A nanobody against a winged helix-turn-helix regulator

A glutamate in a surface loop marks this site on the target, a winged helix-turn-helix transcriptional regulator from an Armatimonadota bacterium. The binder is a 113-residue nanobody. All structures here, and all gains and losses in affinity, are computed estimates rather than measurements.

Target sequence: MNTETVERVASLFGALSNPTRILIVREIIKEPLNVTAVTERLQIGQSSASQHLAVLERVGLIKVTRSGTSRIYEVRGPRVAKMVDTAEEFCIVHGLRGVPDATEMPEDV

Starting binder: EVQLVESGGGVVQPGGSLRLSCVASRILSDDNLMAWYRQTPGNQRDWLATISGERLKKYADSVKGRFTVSRDNAKNTVYLQMNSLRPEDTALYYCRDSNSGYWGQGTLVTVSS

Here is the predicted structure of the unmutated complex.
Amino acid sequence: MNTETVERVASLFGALSNPTRILIVREIIKEPLNVTAVTERLQIGQSSASQHLAVLERVGLIKVTRSGTSRIYEVRGPRVAKMVDTAEEFCIVHGLRGVPDATEMPEDV
Amino acid sequence: EVQLVESGGGVVQPGGSLRLSCVASRILSDDNLMAWYRQTPGNQRDWLATISGERLKKYADSVKGRFTVSRDNAKNTVYLQMNSLRPEDTALYYCRDSNSGYWGQGTLVTVSS
């Protein structure tokens, strides 16, 4: 993996290091959304939703289409859902600190 | 709270056309992001098309070129024009207000010879 690719992958994970942005991506995987839909589904402010969407777009997880003042966000491709699904499956199967089936430690969700 | 009522479903032969309508209980504006979905038994609802304003439209690859979404805000109505219908288009078709997440009750489309 070359240096440019390593940096891109690191930036991609940085964008997903926020629970709100994970939830936003999950919603956009279901269907294309605008800022208003994101604010209502996540119960966050419009400024916060716009900032999160900008972070996700900058790293290429989602893309925006514009017409006049209207903007729709959609996932860049089907690999976005696969990536998020794989991360979720990893957390369920392996748990915190690699202890399978352990319930002794809380998981952040 | 939004109530959505779909209509226009029915039985059609392969290659035929149908136009679905979705009437909303309140005034639709450009801020309303409206979508069409379909569902076959035992499966999740599949996204088909989204419309924002009158001009910004997105389609799933499976229907691109055959289906067209449109809206008439004066009538509080969103349309799905379905052309070149195939047996695999047989499903229950739903309208969704994507902003609020509310669903209509659906209209059945059957494509069979």

Numbering runs sequentially along each chain, with no antibody scheme. The glutamate, target E31, hydrogen-bonds to binder Y37 in the framework and S98 in CDR3, and forms a salt bridge with binder R96. Each trial mutates the best binder so far, the incumbent, and is judged against it.

Trial 1. Which way do L56E and N99P shift affinity? In CDR2, L56 rests on target T65, S67, S70 and I72. In CDR3, N99 hydrogen-bonds to target N34 and touches T36.

Result: Sharply downward, by prediction, with no reliable bound structure. A charge may be unwelcome beside target I72, and proline cannot make asparagine's hydrogen bond.

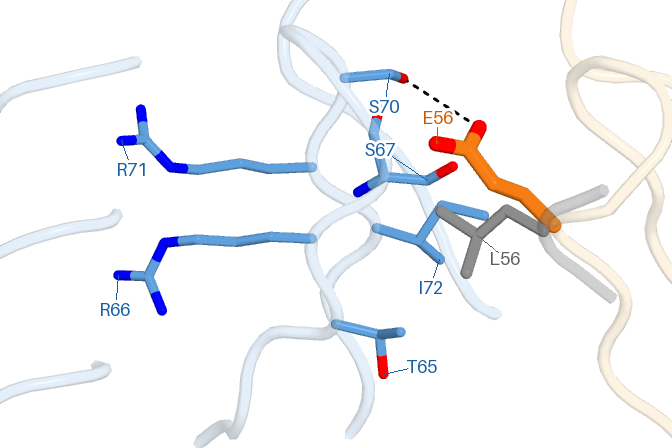
L56E near target T65, S67, S70 and I72, with the old side chain gray, the new one orange and target residues blue. These views use one predicted model apiece and draw its polar contacts as dashes; a bond that most other predictions lack is treated as absent in the text.

Trial 2. With L56I, K58F and N99S, does the binder hold on differently? L56 and N99 sit as before, while K58 in CDR2 hydrogen-bonds to target T65 and forms a salt bridge with E74.

Result: Yes, it is predicted to hold less well. F58 lies against target P32, T65, I72 and E74, but I56 keeps only S67, and S99 just grazes N34, A37 and E40. The lost contacts may outweigh the new ones.

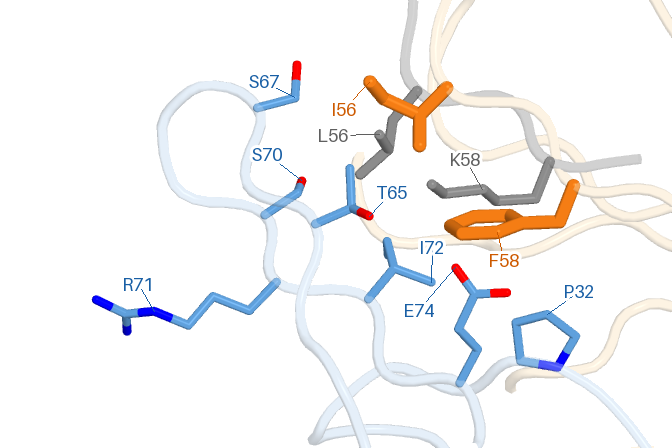
L56I and K58F beside target P32, T65, S67, I72 and E74.

Trial 3. What happens to binding with E54D and L56T? In CDR2, E54 has no lasting contact, while L56 covers target T65, S67, S70 and I72.

Result: Binding probably improves, and this becomes the incumbent. D54 hydrogen-bonds to target S70, and T56 hydrogen-bonds to S67 while still touching I72. Shorter side chains may fit this serine-bearing stretch better. Binder N99 loses its bond to target N34 and now touches A37.

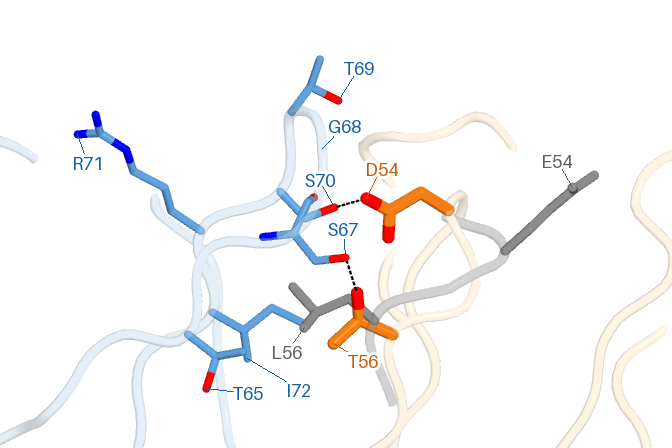
L56T and E54D beside target S67, G68, S70 and I72.

Trial 4. How do L33I, D54Y and S98G affect affinity? Binder L33, in CDR1, nestles against target L33, N34 and I72. D54 bonds to target S70, and S98 to target E31 and, through a backbone hydrogen bond, R41.

Result: Predicted affinity decreases greatly, and no convincing complex forms. Glycine removes the hydroxyl facing target E31, though the other mutations may matter as much.

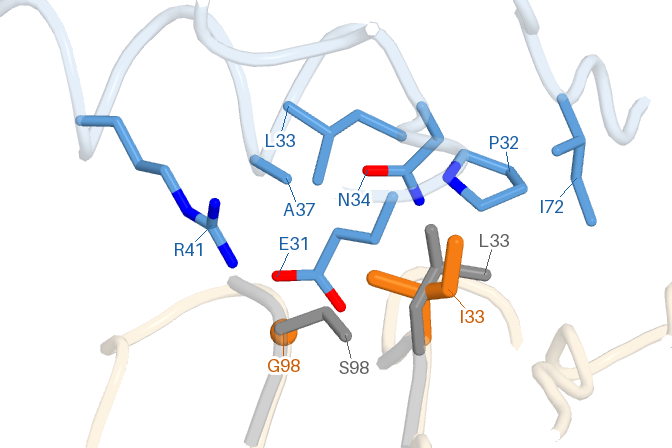
L33I and S98G near target E31, L33, N34, R41 and I72.

Trial 5. In which direction do L33M and N99D move affinity? Binder L33 meets target L33, N34 and I72, and N99 touches target A37.

Result: Affinity likely drops steeply, and the binder's placement is uncertain. Methionine may fill leucine's space poorly, and aspartate could bring a negative charge near target E40.

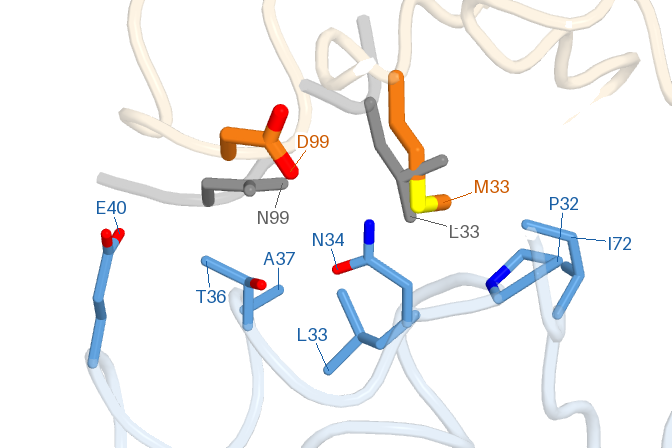
L33M and N99D near target L33, N34, A37, E40 and I72.

Trial 6. Do S52K, S98D and S100T change the binder's hold? S52 in CDR2 skims target S70 and I72, S98 bonds to target E31 and R41, and S100 in CDR3 skims target E40.

Result: Yes, the predicted hold is far weaker, with no dependable binding geometry. One plausible cause is repulsion between D98 and target E31.

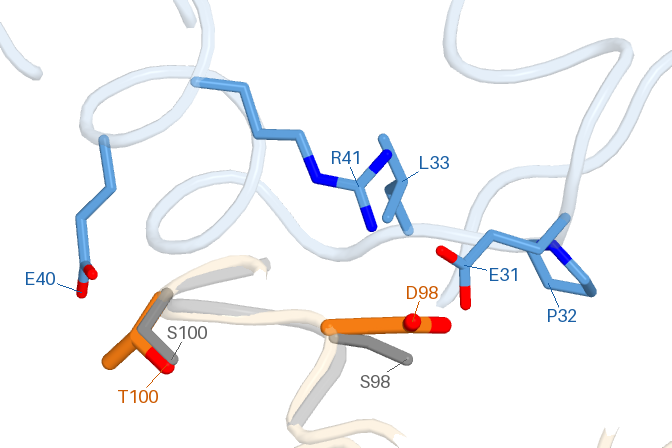
S98D and S100T, overlaid on the incumbent's pose, near target E31, E40 and R41.

Trial 7. What becomes of binding with L33R and G101A? Binder L33 lies on target L33, N34 and I72, while G101 in CDR3 hardly reaches target R41.

Result: Binding probably deteriorates badly, and no clear complex emerges. A long, charged arginine seems ill suited to a largely hydrophobic patch.

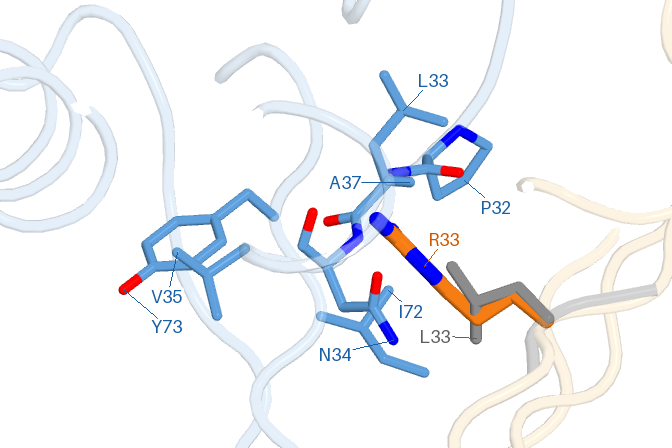
L33R, overlaid on the incumbent's pose, near target L33, N34 and I72.

Trial 8. What is the effect of S52L and D54Y on affinity? S52 brushes target S70 and I72, and D54 hydrogen-bonds to S70.

Result: Computed affinity decreases sharply. L52 presses against target N34, S70 and I72, but Y54 finds no stable partner. Binder D31 loses contact with target T36, as does binder T56 with target S67. The added bulk apparently costs more than its packing repays.

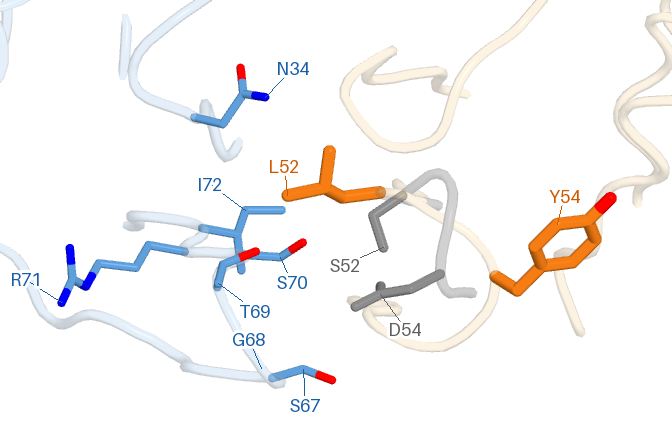
S52L and D54Y beside target N34, S67, S70 and I72.

Trial 9. Which way do D30E and L33F send affinity? In CDR1, D30 grazes target S70, and binder L33 sits against target L33, N34 and I72.

Result: Affinity likely falls a long way, with no trustworthy bound structure. Phenylalanine is hydrophobic too, but its ring may be the wrong shape for this spot.

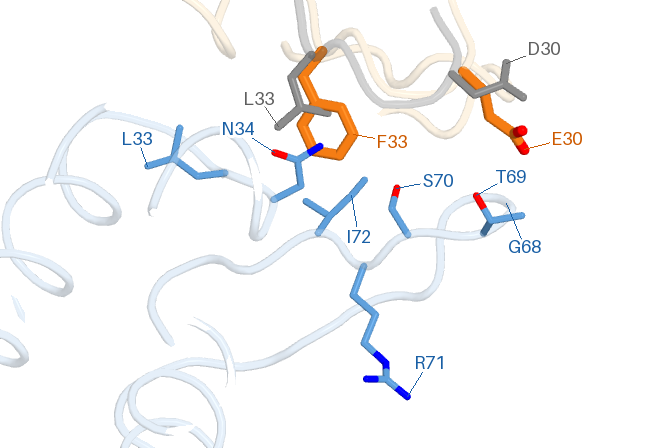
L33F and D30E near target L33, N34, S70 and I72.

Trial 10. Does the binder grip differently with D54W and N99G? D54 bonds to target S70, and N99 rests on target A37.

Result: Yes, its expected grip is much poorer, and its position is unresolved. Tryptophan gives up aspartate's hydrogen-bond acceptors, while glycine removes a contact and may loosen CDR3.

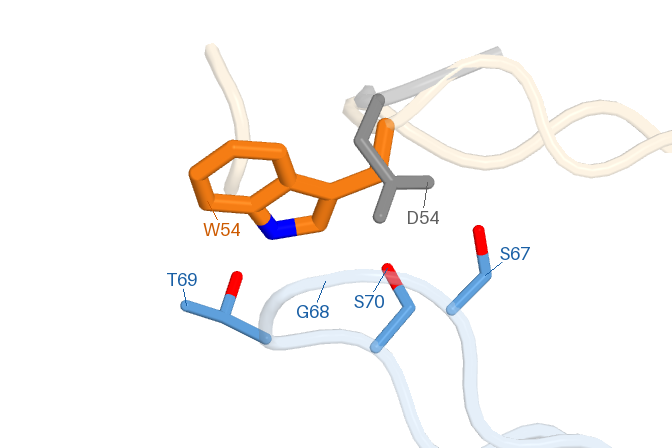
D54W, overlaid on the incumbent's pose, near target S67, G68, T69 and S70.

Trial 11. How does binding respond to S52V, D54E and K58R? S52 skims target S70 and I72, D54 bonds to S70, and K58 touches target P32, bonds to T65 and pairs with E74.

Result: Binding probably worsens greatly, and no credible complex appears. Every charge is preserved but each side chain grows, so crowding is a possible cause.

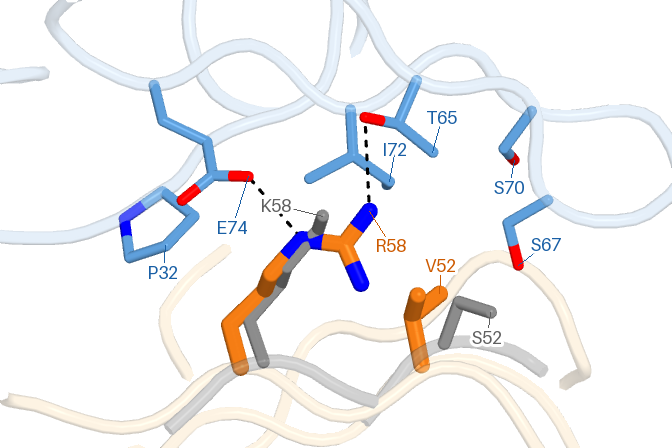
K58R and S52V near target P32, T65, S70, I72 and E74.

Trial 12. What do L33Y and T50I do to affinity? Binder L33 contacts target L33, N34 and I72, while T50 in CDR2 lightly touches target E31 and P32.

Result: Predicted affinity decreases steeply, without a settled binding position. Both replacements are larger and may keep the surfaces from closing together.

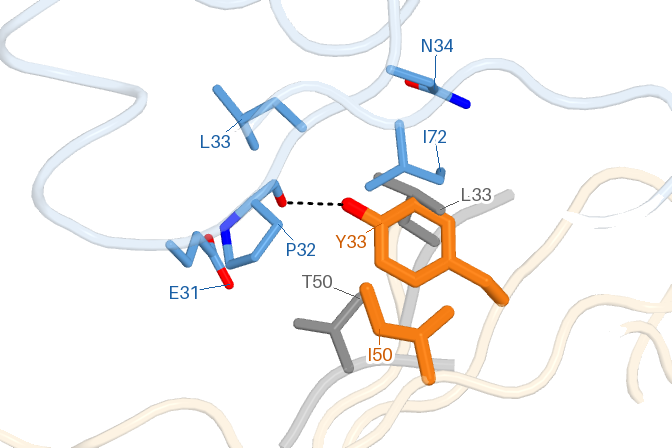
L33Y and T50I near target E31, P32, L33 and I72.

Trial 13. In which direction do K58F and S100R shift affinity? K58 meets target P32 and T65 and has its salt bridge to E74. S100 grazes target E40.

Result: Upward; affinity likely rises, giving a new incumbent. F58 spreads over target P32, T65, I72 and E74, while R100 has no steady partner. Binder T50 gains packing on target P32 and binder S52 bonds to target S67, though D54 loses its bond to target S70. Covering the hydrophobic surface plausibly repays the lost salt bridge. K58F also appears in trial 2, so its companions or the surrounding sequence evidently matter.

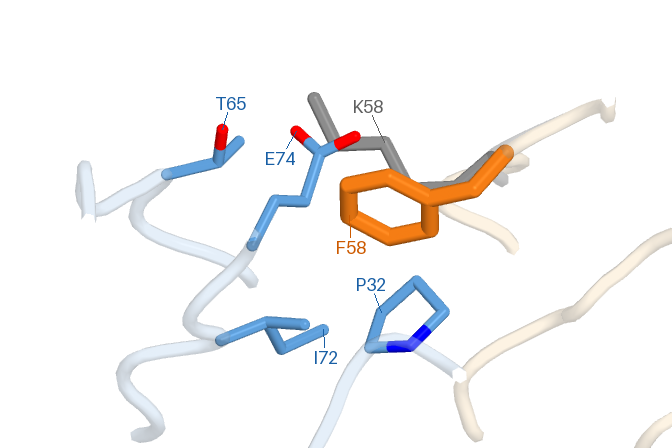
K58F beside target P32, T65, I72 and E74.

Trial 14. With G53A, R55S and T56V, is the hold any different? In CDR2, G53 and R55 make no lasting contact, and T56 hydrogen-bonds to target S67.

Result: Yes, it is predicted to hold better, and this variant takes over as incumbent. V56 rests against target S67, A53 and S55 still lack steady contacts, and binder N99 regains its bond to target N34. The contacts do not clearly explain the gain, though alanine may steady the loop.

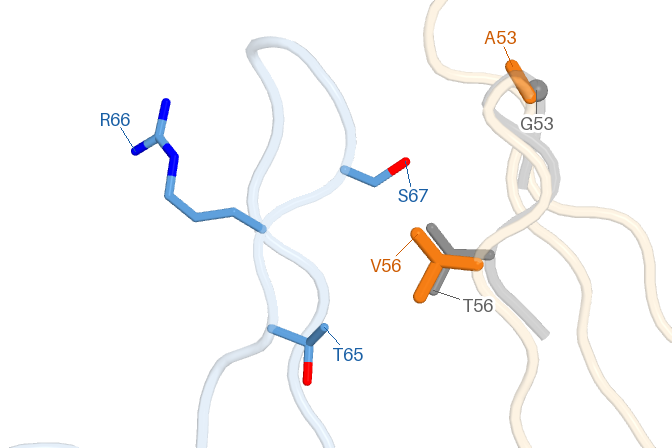
T56V and G53A near target T65, R66 and S67.

Trial 15. What happens to binding with V56L, S98N and N99D? V56 touches target S67, S98 bonds to target E31 and R41, and N99 bonds to target N34 and touches T36.

Result: Binding probably deteriorates severely. N98 and D99 keep the same partners, and L56 adds target T65. However, binder D31, T50 and S52 lose their contacts with target T36, P32 and S67 respectively, which suggests a less favorable seating.

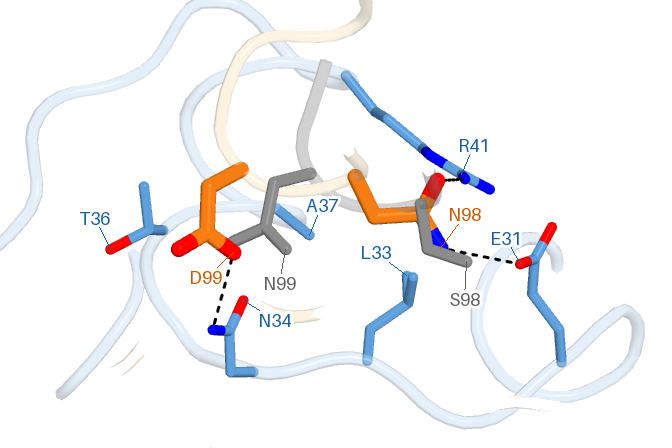
S98N and N99D beside target E31, N34, T36 and R41.

Trial 16. How do D54T and F58V affect affinity? D54 now hydrogen-bonds to target S67 and the backbone of G68, and F58 covers target P32, T65, I72 and E74.

Result: Modelled affinity decreases greatly. T54 bonds to target S70 instead, and binder S52 also switches from S67 to S70. V58 reaches the same residues as the ring, but presumably buries less surface.

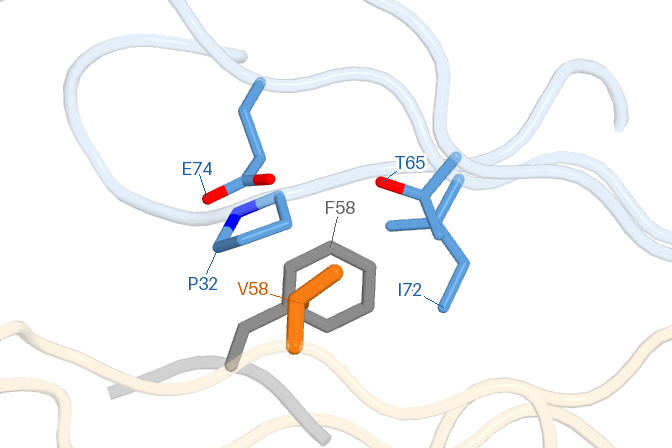
F58V beside target P32, T65, I72 and E74.

Trial 17. Which way do D54Y, F58L and S98T move affinity? D54 bonds to target S67 and G68, F58 spans target P32, T65, I72 and E74, and S98 bonds to target E31 and R41.

Result: Affinity likely drops sharply. Y54 merely leans on target G68, and L58 keeps only P32 and I72. T98 preserves serine's bonds, so the CDR2 losses are the likelier cause.

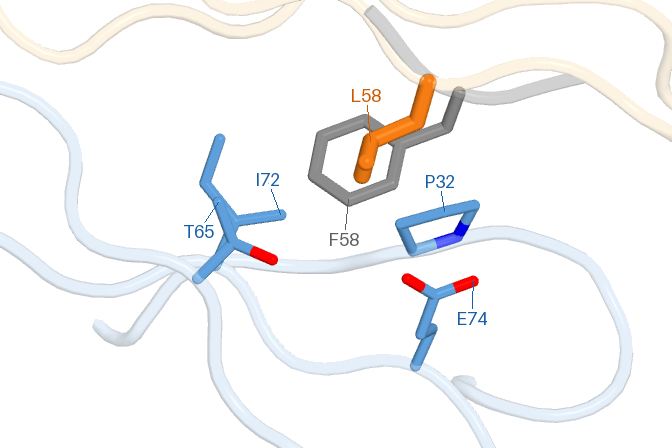
F58L beside target P32, T65, I72 and E74.

Trial 18. Do A35V and S52G alter the binder's hold? A35 in CDR1 just reaches target E31, and S52 hydrogen-bonds to target S67.

Result: Yes, the predicted hold weakens. V35 still only brushes target E31. G52 cannot keep serine's bond, and D54 also loses its bond to target S67. Binder A53 gains a backbone hydrogen bond there, apparently too little to compensate.

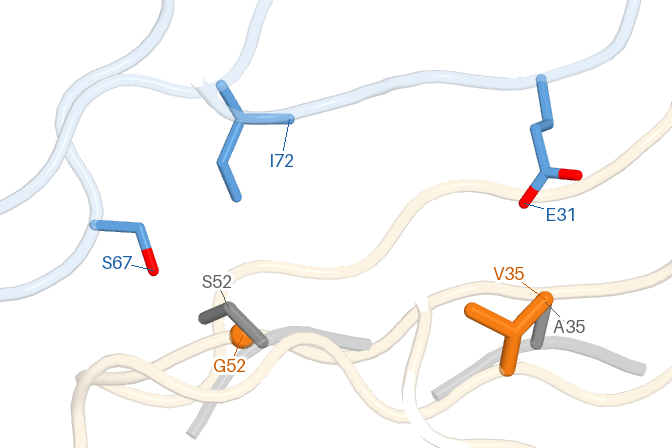
S52G and A35V near target E31, S67 and I72.

Trial 19. What becomes of binding with L33H, V56I and S98T? Binder L33 lies against target L33, N34 and I72, V56 touches target S67, and S98 bonds to target E31 and R41.

Result: Binding probably deteriorates greatly, with no reliable complex. Since T98 keeps its bonds in trial 17, the polar ring at position 33 is a likelier culprit, though I56 may contribute.

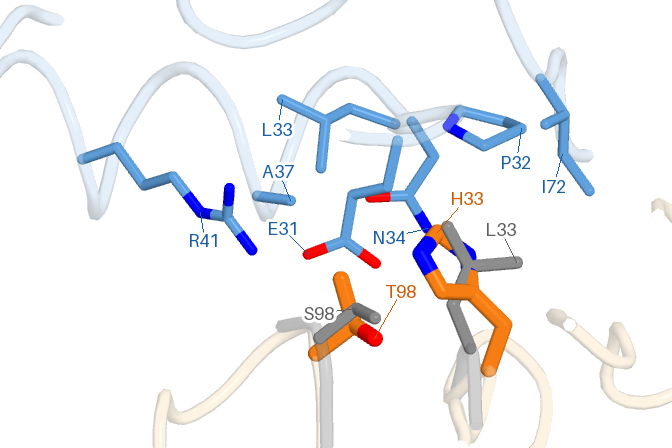
L33H and S98T near target E31, L33, N34, R41 and I72.

The best design is the incumbent from trial 14, carrying G53A, E54D, R55S, L56V, K58F and S100R. Its interface is modelled with confidence, and it is predicted to bind far better than the starting binder.

Final binder: EVQLVESGGGVVQPGGSLRLSCVASRILSDDNLMAWYRQTPGNQRDWLATISADSVKFYADSVKGRFTVSRDNAKNTVYLQMNSLRPEDTALYYCRDSNRGYWGQGTLVTVSS

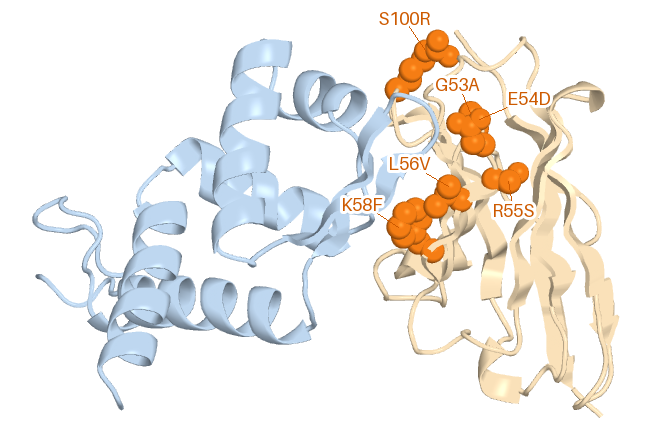
The final complex, with the target pale blue, the binder pale orange and the side chains that differ from the start as orange spheres.

What does this target want from a binder? No trial changes just one residue, so these preferences are inferences. The predictions favor keeping binder Y37, R96 and a serine at 98 around target E31, with W47 against target E31 and P32. They favor leucine at binder position 33, since every variant replacing it loses a reliable complex, and phenylalanine at 58 over target P32, T65, I72 and E74. Along target S67 and G68 they favor compact side chains: serine at 52 and aspartate at 54 for hydrogen bonds, and valine at 56 for packing. Binder D31 and an asparagine at 99 engage target N34 and T36.

The predictions disfavor bulk at binder positions 52 and 54, an aliphatic substitute for the ring at 58, and negative charge at 56, 98 or 99. Even conservative swaps deserve caution, because a variant can keep its local contacts and still be predicted to bind far worse.